# Nanobody substitutions at the interface with a Flavobacterium HTH cro/C1-type domain-containing protein

Target sequence: MSTTKKIYKINNYICEFIRTNWFKPGDSNDKLAAFFVVHDSIIAKIKSADNYNIPVHTLSKICYYKEITLSDFFKILEKEYGEKLYEDYFEEKK

Starting nanobody, numbered sequentially along the chain: DVQLVESGGGSVQAGGSLRLSCAASGKLSDKFSMGWFRQAPGKEREGVAAGYPSYGLIYYADSVKGRFTVSLDNAENTVYLQMNSLKPEDTALYYCAATNEIGGRLFRPKRYDYWGQGTQVTVSS

Backbone model:
């Protein structure tokens, strides 16, 4: 069995953007899950800073409730992180 | 707190140009959004341009598209509205508005936390 985990940089930057811009300090996972209409475990994964390969449908839902299009979200993300978004992955031991 | 001060309004003949400035004092985030709105006498306040100047992502009302351009001077913390090919129907009190949040409907006035006092633009035929 593999003891390594792929870390996809774009997923890290997506989650970092979401938690730093759309999660306020002190917001409970239950409150955020209710707002974005996702399971609270998804909120916990986004908060963790480590590695969540966020599904496109989950990202779409988050952007929907923030009333921003996916195209604008990614334009902003590209300006924020630049070429880092197009770096692939590295492996990390579990 | 953020305070916004518009300047650059005035009178001009149709076909002319003006550049409005919106100087911000206080801390606007690099991720701020802004809108330029206008209100003519007896009319509802309407958005003319809005978006995220730091990202170069600006949307325009159809009535001003191709004639108006928003730009940002980061060093002076100032957003500009360049208005070319002005028409008498552009006559209005022009406001800048801003908020530090990403998301929401850019052309809705209620979206914005900070508002300037407005600057008058008058275009004579």
């Amino acid at each position: 069995m593999s003891t390594t985990k792929k870390i996809y940089k774009i997923n890290n930057y997506i989650c970092e953007f979401i938690r730093t811009n759309w999660f306020k300090p002190g917001d409970s996972n239950d409150k955020l899950a209710a707002f974005f209409v996702v399971h609270d475990s998804i909120i916990a994964k986004i908060k963790s800073a480590d590695n969540y390969n966020i599904p496109v449908h989950t990202l779409s839902k988050i952007c929907y409730y923030k009333e921003i299009t996916l195209s604008d979200f990614f334009k902003i993300l590209e300006k924020e992180y630049g070429e880092k978004l197009y770096e692939d992955y590295f492996e990390e031991k579990k | 707190d953020v305070q916004l001060v518009e300047s650059g309004g005035g009178s001009v003949q149709a076909g002319g140009s003006l550049r409005l400035s919106c100087a911000a004092s206080g801390k606007l985030s690099d991720k701020f959004s802004m809108g330029w709105f206008r209100q003519a006498p007896g009319k509802e306040r309407e958005g003319v341009a809005a978006g995220y100047p730091s990202y170069g992502l600006i949307y325009y009302a159809d009535s001003v598209k191709g004639r108006f351009t928003v730009s940002l001077d980061n060093a002076e913390n100032t957003v500009y509205l360049q208005m070319n090919s002005l028409k008498p129907e552009d006559t209005a009190l022009y406001y800048c508005a801003a908020t530090n949040e990403i998301g929401g409907r850019l052309f809705r006035p209620k979206r914005y936390d900070y508002w300037g006092q407005g600057t008058q633009v008058t275009v004579s035929s």

All structures and effects came from computational predictions compared between designs, and none was measured.

## The CDR3 backbone and the CDR2 face

The first design carried G104D, at a CDR3 glycine whose backbone hydrogen-bonded to the backbone of target Lys66 and Glu67. Checked in silico, it looked like a large downgrade. No reliable binding mode emerged. Aspartate may have crowded this close backbone approach or repelled target Glu67.

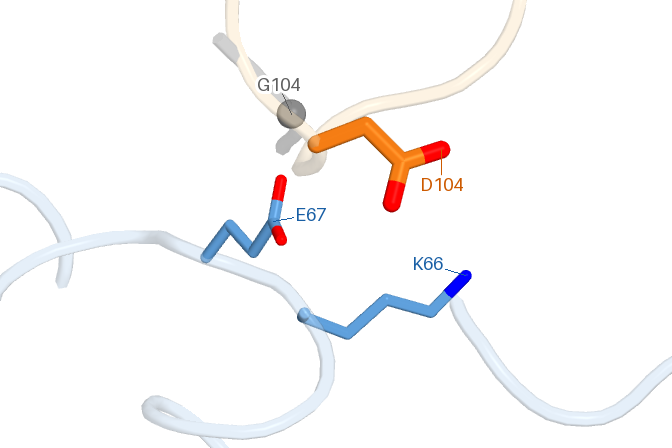
G104D beside target Lys66 and Glu67, with the old side chain gray, the new one orange and target residues blue. Dashes in these pictures mark polar contacts in a single prediction; a bond that most other predictions lack is treated as absent in the text.

Y55R+Y59K+G103T replaced two CDR2 tyrosines and a CDR3 glycine. Tyr55 had rested on target Ile76 and Lys79 and hydrogen-bonded to Glu80, Tyr59 had hydrogen-bonded to target Asp72, and Gly103 had grazed target residues 66–68. Compared with the running best, this design showed a large loss of predicted affinity. It could not be placed reliably, and no single substitution could be blamed.

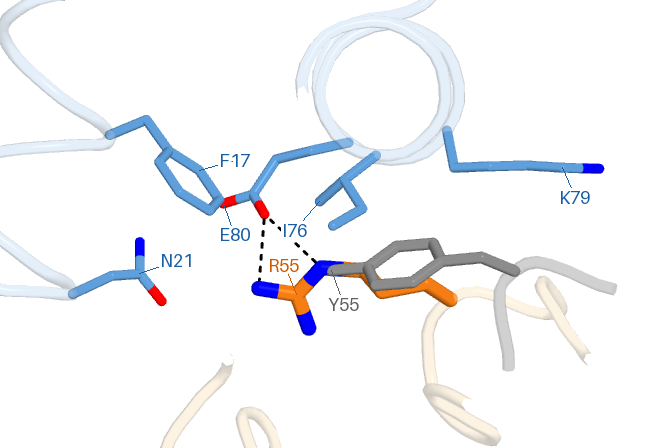
Y55R with target residues including Ile76, Lys79 and Glu80.

Y55F removed only the hydroxyl that bonded to target Glu80. Introducing it was predicted to leave binding essentially intact. Phe55 still lay against target Ile76 and Lys79, suggesting that the ring mattered more than the hydrogen bond. Tyr55 was retained.

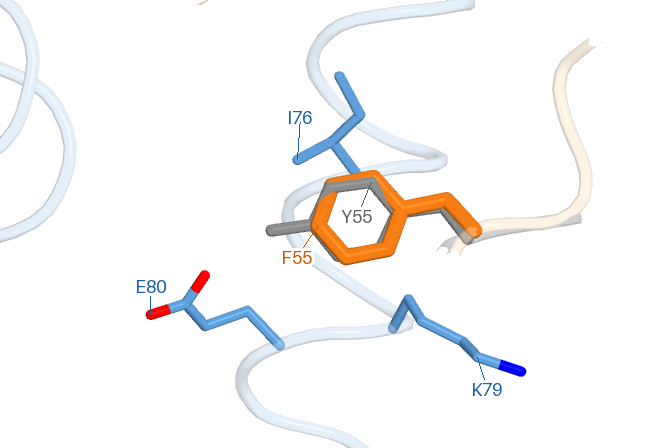
Y55F with target Ile76, Lys79 and Glu80.

In CDR3, E101W+G104N+R105Y changed the backbone-bonding Gly104 along with Glu101, which skimmed target Lys24 and Lys66, and Arg105, which brushed target Glu67. In silico, it appeared much weaker, with no dependable docking. Losing the glycine was a plausible cause, although the two new aromatic side chains could have contributed.

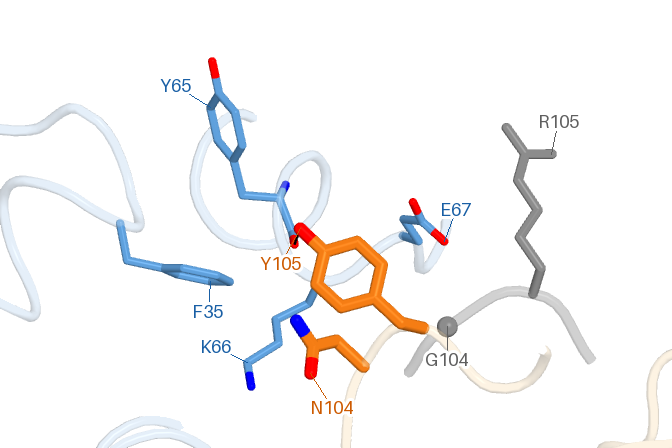
G104N and R105Y with target Phe35, Tyr65, Lys66 and Glu67.

I102M+R105I altered Ile102, whose backbone hydrogen-bonded to target Trp22, and the peripheral Arg105. Relative to the running best, predicted affinity fell. The modelled complex was too uncertain for its contacts to explain the loss.

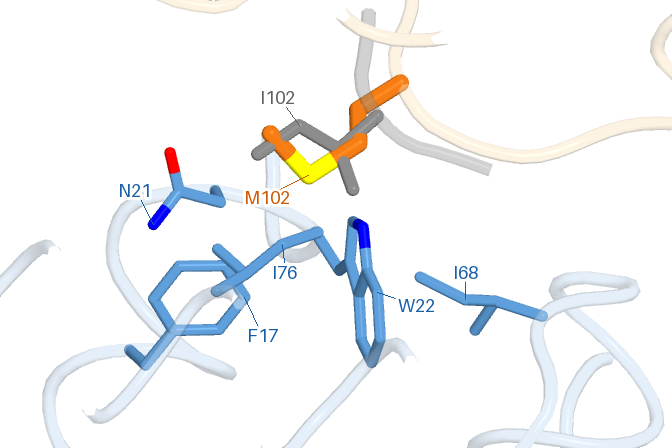
I102M with target residues including Phe17, Asn21 and Trp22.

L57R replaced a CDR2 leucine nestled against target Asp72, Lys75 and Ile76. Introducing it was predicted to lower binding sharply, and no clear binding mode remained. A long cation probably suited this partly nonpolar patch beside Lys75 poorly. The starting nanobody was still the running best.

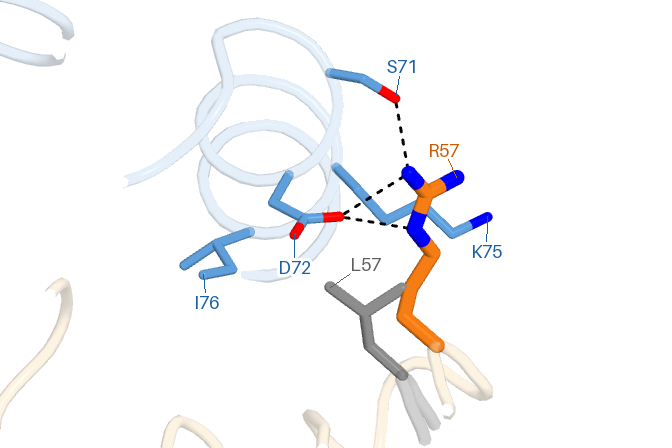
L57R with target Ser71, Asp72, Lys75 and Ile76.

## Around target Asp72, Glu67 and Glu80

S54Y+Y59R+R105E changed Ser54, which had no stable contact, Tyr59, which bonded to target Asp72, and Arg105, at the edge of target Glu67. Checked computationally, it looked like an upgrade and became the running best. Arg59 formed a salt bridge with target Asp72, and the unchanged binder Arg108 gained one with Glu67. Tyr54 and Glu105 only grazed target Lys79 and Glu67, respectively. The new charge pairs offered a likely explanation, but no substitution was isolated.

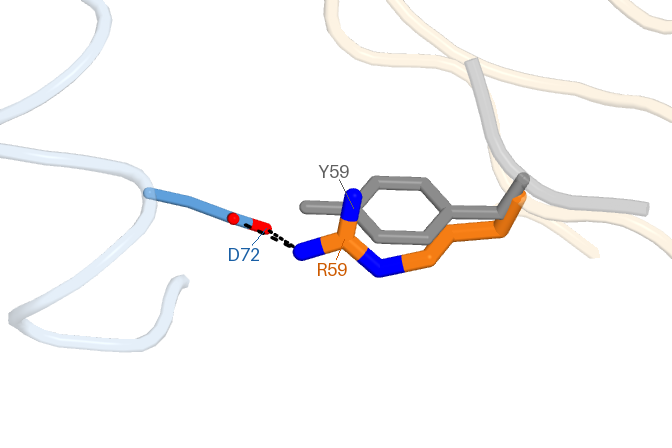
Y59R with target Asp72.

R59N+R108H replaced the arginines paired with target Asp72 and Glu67. Against the running best, this design lost predicted affinity. Neither new residue kept a lasting contact, consistent with both sites needing reach and positive charge.

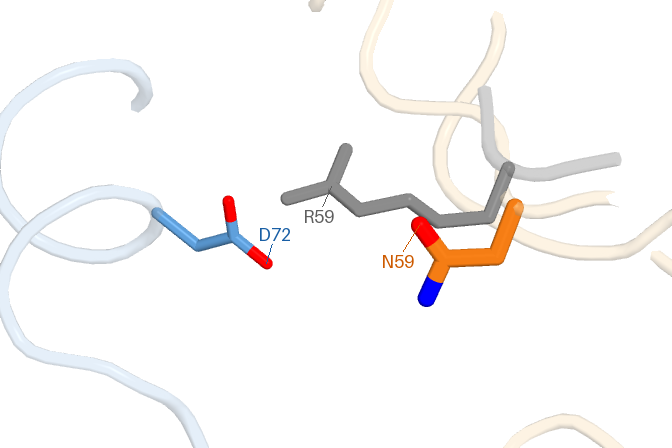
R59N with target Asp72.

K31G+Y54F+L57R altered CDR1 Lys31, salt-bridged to target Glu80, together with Tyr54, near target Lys79, and Leu57, on target Asp72, Lys75 and Ile76. These substitutions were predicted to weaken binding greatly and gave no trustworthy complex. L57R, already damaging alone, may have been sufficient.

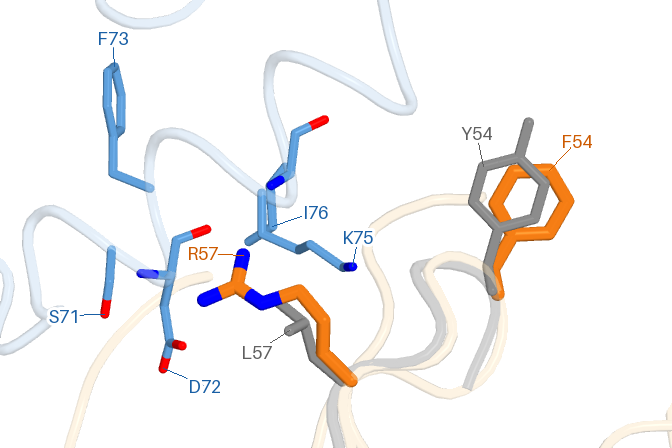
L57R and Y54F laid onto the earlier design's pose, with target residues including Asp72, Lys75 and Ile76.

K31Y+G104H put rings in place of Lys31, the partner of target Glu80, and Gly104, then backbone-bonded to target Lys66. In silico, it looked like a severe downgrade. Its placement was uncertain, and either the lost charge or crowding at position 104 could have been responsible.

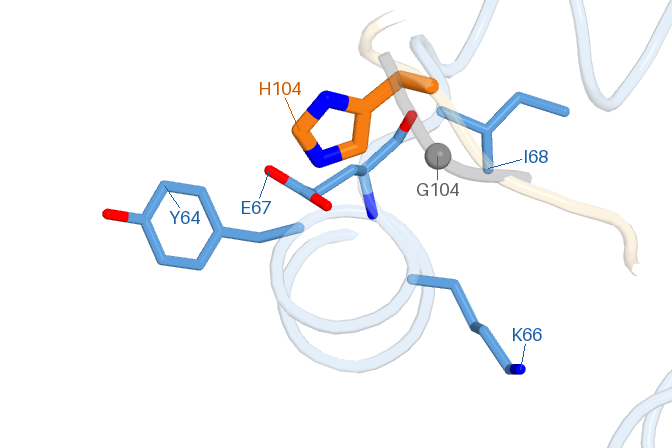
G104H laid onto the earlier design's pose, with target Tyr64, Lys66, Glu67 and Ile68.

## The target's Lys75 helix and neighbouring loop

L57I shifted the branch point of the side chain lying on target Asp72, Lys75 and Ile76. Compared with the running best, it gained predicted affinity and was carried forward. Ile57 kept the same partners, while the backbone of binder Gly56 gained a hydrogen bond to target Lys75. The β-branched residue may have adjusted the loop while preserving the nonpolar packing that arginine could not provide.

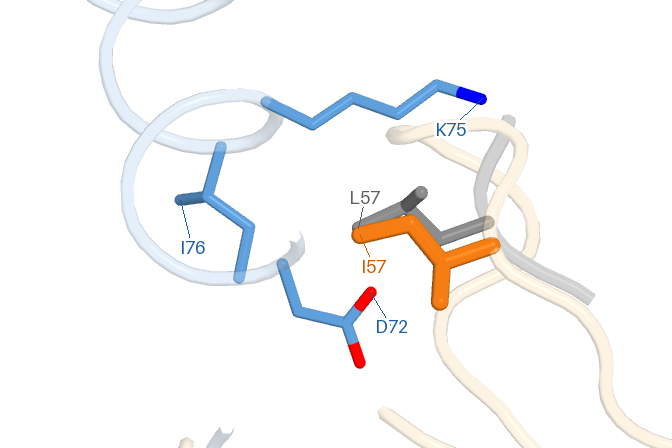
L57I with target Asp72, Lys75 and Ile76.

G103Y added a large ring where glycine had lightly contacted target Lys66, Glu67 and Ile68. Introducing it was predicted to lower binding greatly. Tyr103 lay against target Lys24, Leu32 and Phe35 and hydrogen-bonded to Asp27 and the backbone of Trp22 and Lys24. The nanobody shifted, gaining contacts with target Asn21, Glu67 and Ile68, but its Gly56 and Ile57 lost target Lys75, and its Glu101 lost a salt bridge to target Lys66. The new contacts apparently did not compensate for the displacement.

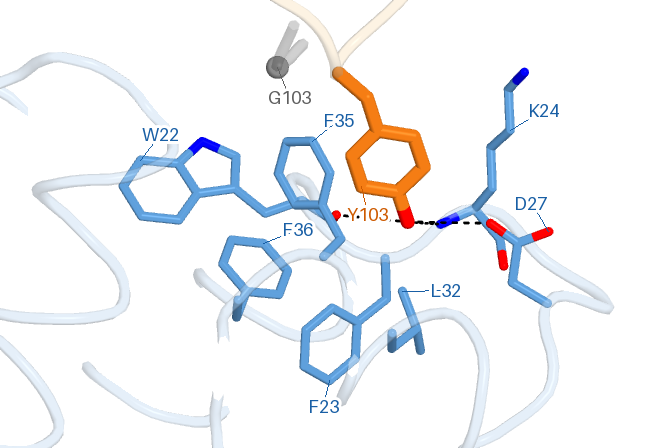
G103Y with the old binder laid onto the new pose, near target residues including Trp22, Lys24, Asp27, Leu32 and Phe35.

G56A+R59T changed the glycine bonded to target Lys75 and the arginine paired with target Asp72. On computational checking, it appeared far weaker. Neither replacement held a stable contact. Threonine lacked the reach and charge for the salt bridge, and alanine may have strained the loop, although these effects were not separated.

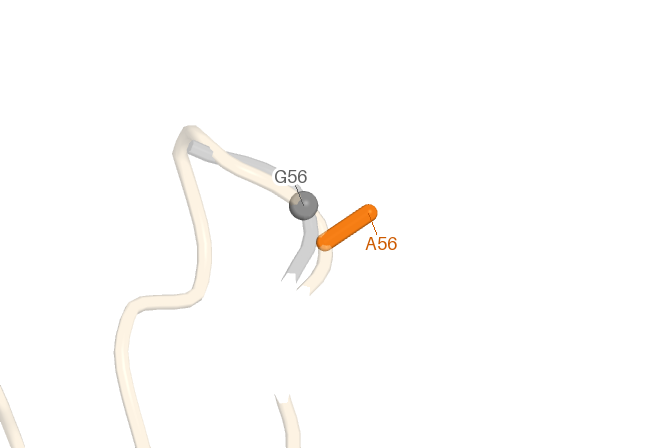
G56A, with no target residue close enough to be drawn.

Y54F+G104N+R108K altered Tyr54, now resting on target Lys79, Gly104, bonded to the target backbone at Lys66 and Glu67, and Arg108, paired with target Glu67. Relative to the running best, predicted affinity dropped steeply. Phe54 kept its packing, but Asn104 retained only the bond to Lys66, Lys108 disengaged, and binder Gly56 lost its bond to target Lys75. In this combination, positive charge alone did not preserve the salt bridge at position 108.

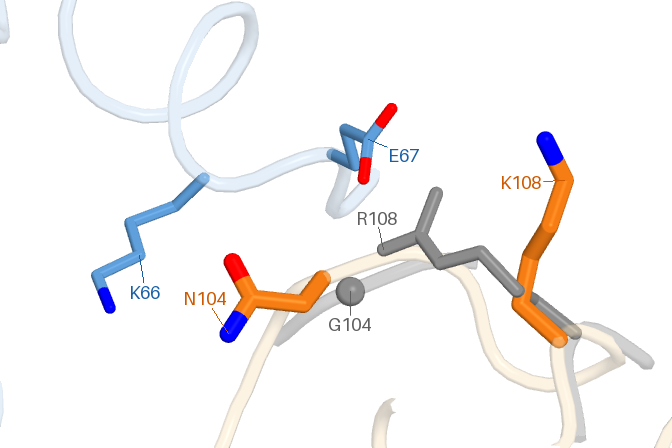
G104N and R108K with target Lys66 and Glu67.

Y54N+R59Y removed the ring on target Lys79 and returned the arginine at target Asp72 to tyrosine. The pair was predicted to reduce binding substantially. Asn54 scarcely reached Lys79, and Tyr59 made a hydrogen bond in place of the salt bridge. These losses presumably outweighed new packing between binder Lys31 and target Asn21.

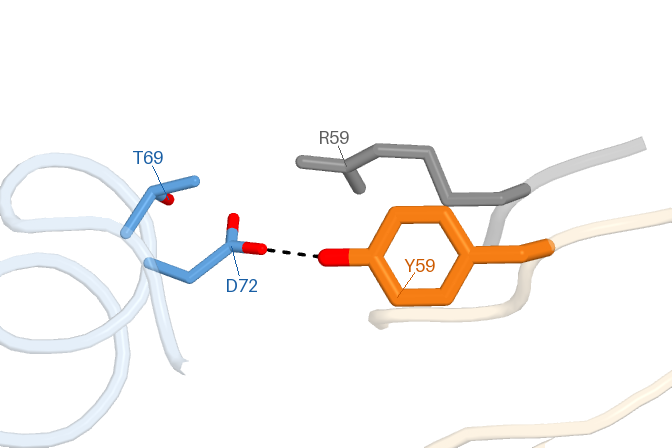
R59Y with target Thr69 and Asp72.

## CDR1 and target Glu80

K31F+G103S+G104S replaced the lysine paired with target Glu80 and both CDR3 glycines alongside target residues 66–68. Checked in silico, it looked like a major downgrade, without a credible bound arrangement. Even serine may have been too large for this turn, but the lost lysine confounded that reading.

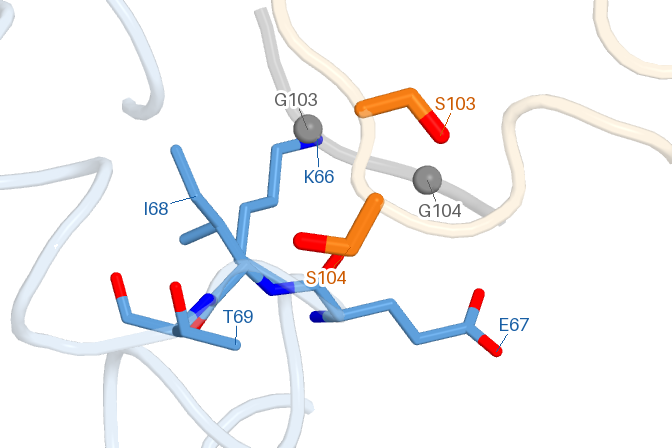
G104S and G103S laid onto the earlier design's pose, with target Lys66, Glu67, Ile68 and Thr69.

D30Y+I58L changed Asp30 in CDR1 and Ile58 in CDR2, neither of which consistently touched the target. Compared with the running best, it showed a gain in predicted affinity, and both substitutions were kept. Tyr30 lay against target Glu80 and hydrogen-bonded to it, while Leu58 stayed out of contact and binder Glu101 lost its salt bridge to target Lys66. Replacing an acid near Glu80 with a hydrogen-bond donor was a plausible benefit, though neither substitution was tested alone.

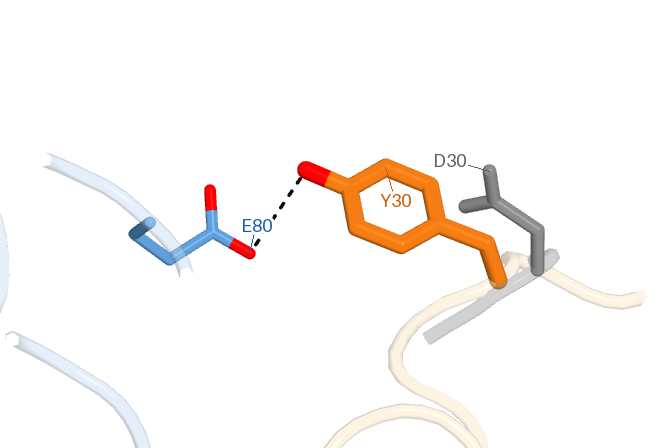
D30Y with target Glu80.

## The whole interface

The best design overall carried D30Y+S54Y+L57I+I58L+Y59R+R105E. It was predicted to bind far better than the starting nanobody, with a confidently modelled interface.

Final sequence: DVQLVESGGGSVQAGGSLRLSCAASGKLSYKFSMGWFRQAPGKEREGVAAGYPYYGILRYADSVKGRFTVSLDNAENTVYLQMNSLKPEDTALYYCAATNEIGGELFRPKRYDYWGQGTQVTVSS

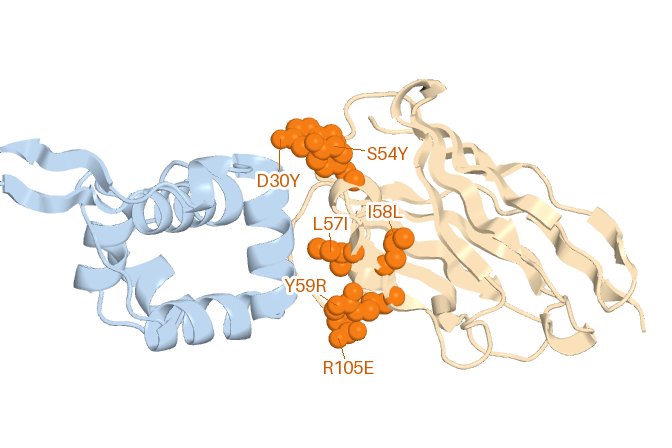
The final complex, with the target pale blue, the binder pale orange and side chains that differ from the start as orange spheres.

The predictions favored a binder that covered the target helix from Asp72 to Glu80, with tyrosine at position 30, aromatic rings at 54 and 55, glycine at 56 and isoleucine at 57. The Tyr55 hydroxyl appeared dispensable. Arginines at 59 and 108 supplied salt bridges to target Asp72 and Glu67. Binder Lys31 hydrogen-bonded to target Asn21, binder Ile102 engaged target Phe17 and Trp22, and binder Gly104 met the target backbone at Lys66.

The predictions disfavored arginine at 57, tyrosine at 103 and aspartate at 104, each tested alone. Every combination that replaced Lys31, one of the glycines at 56, 103 and 104, or either salt-bridging arginine also fared worse. They favored adding contacts at the edge of the existing interface while keeping the CDR3 turn small and the CDR2 packing in place.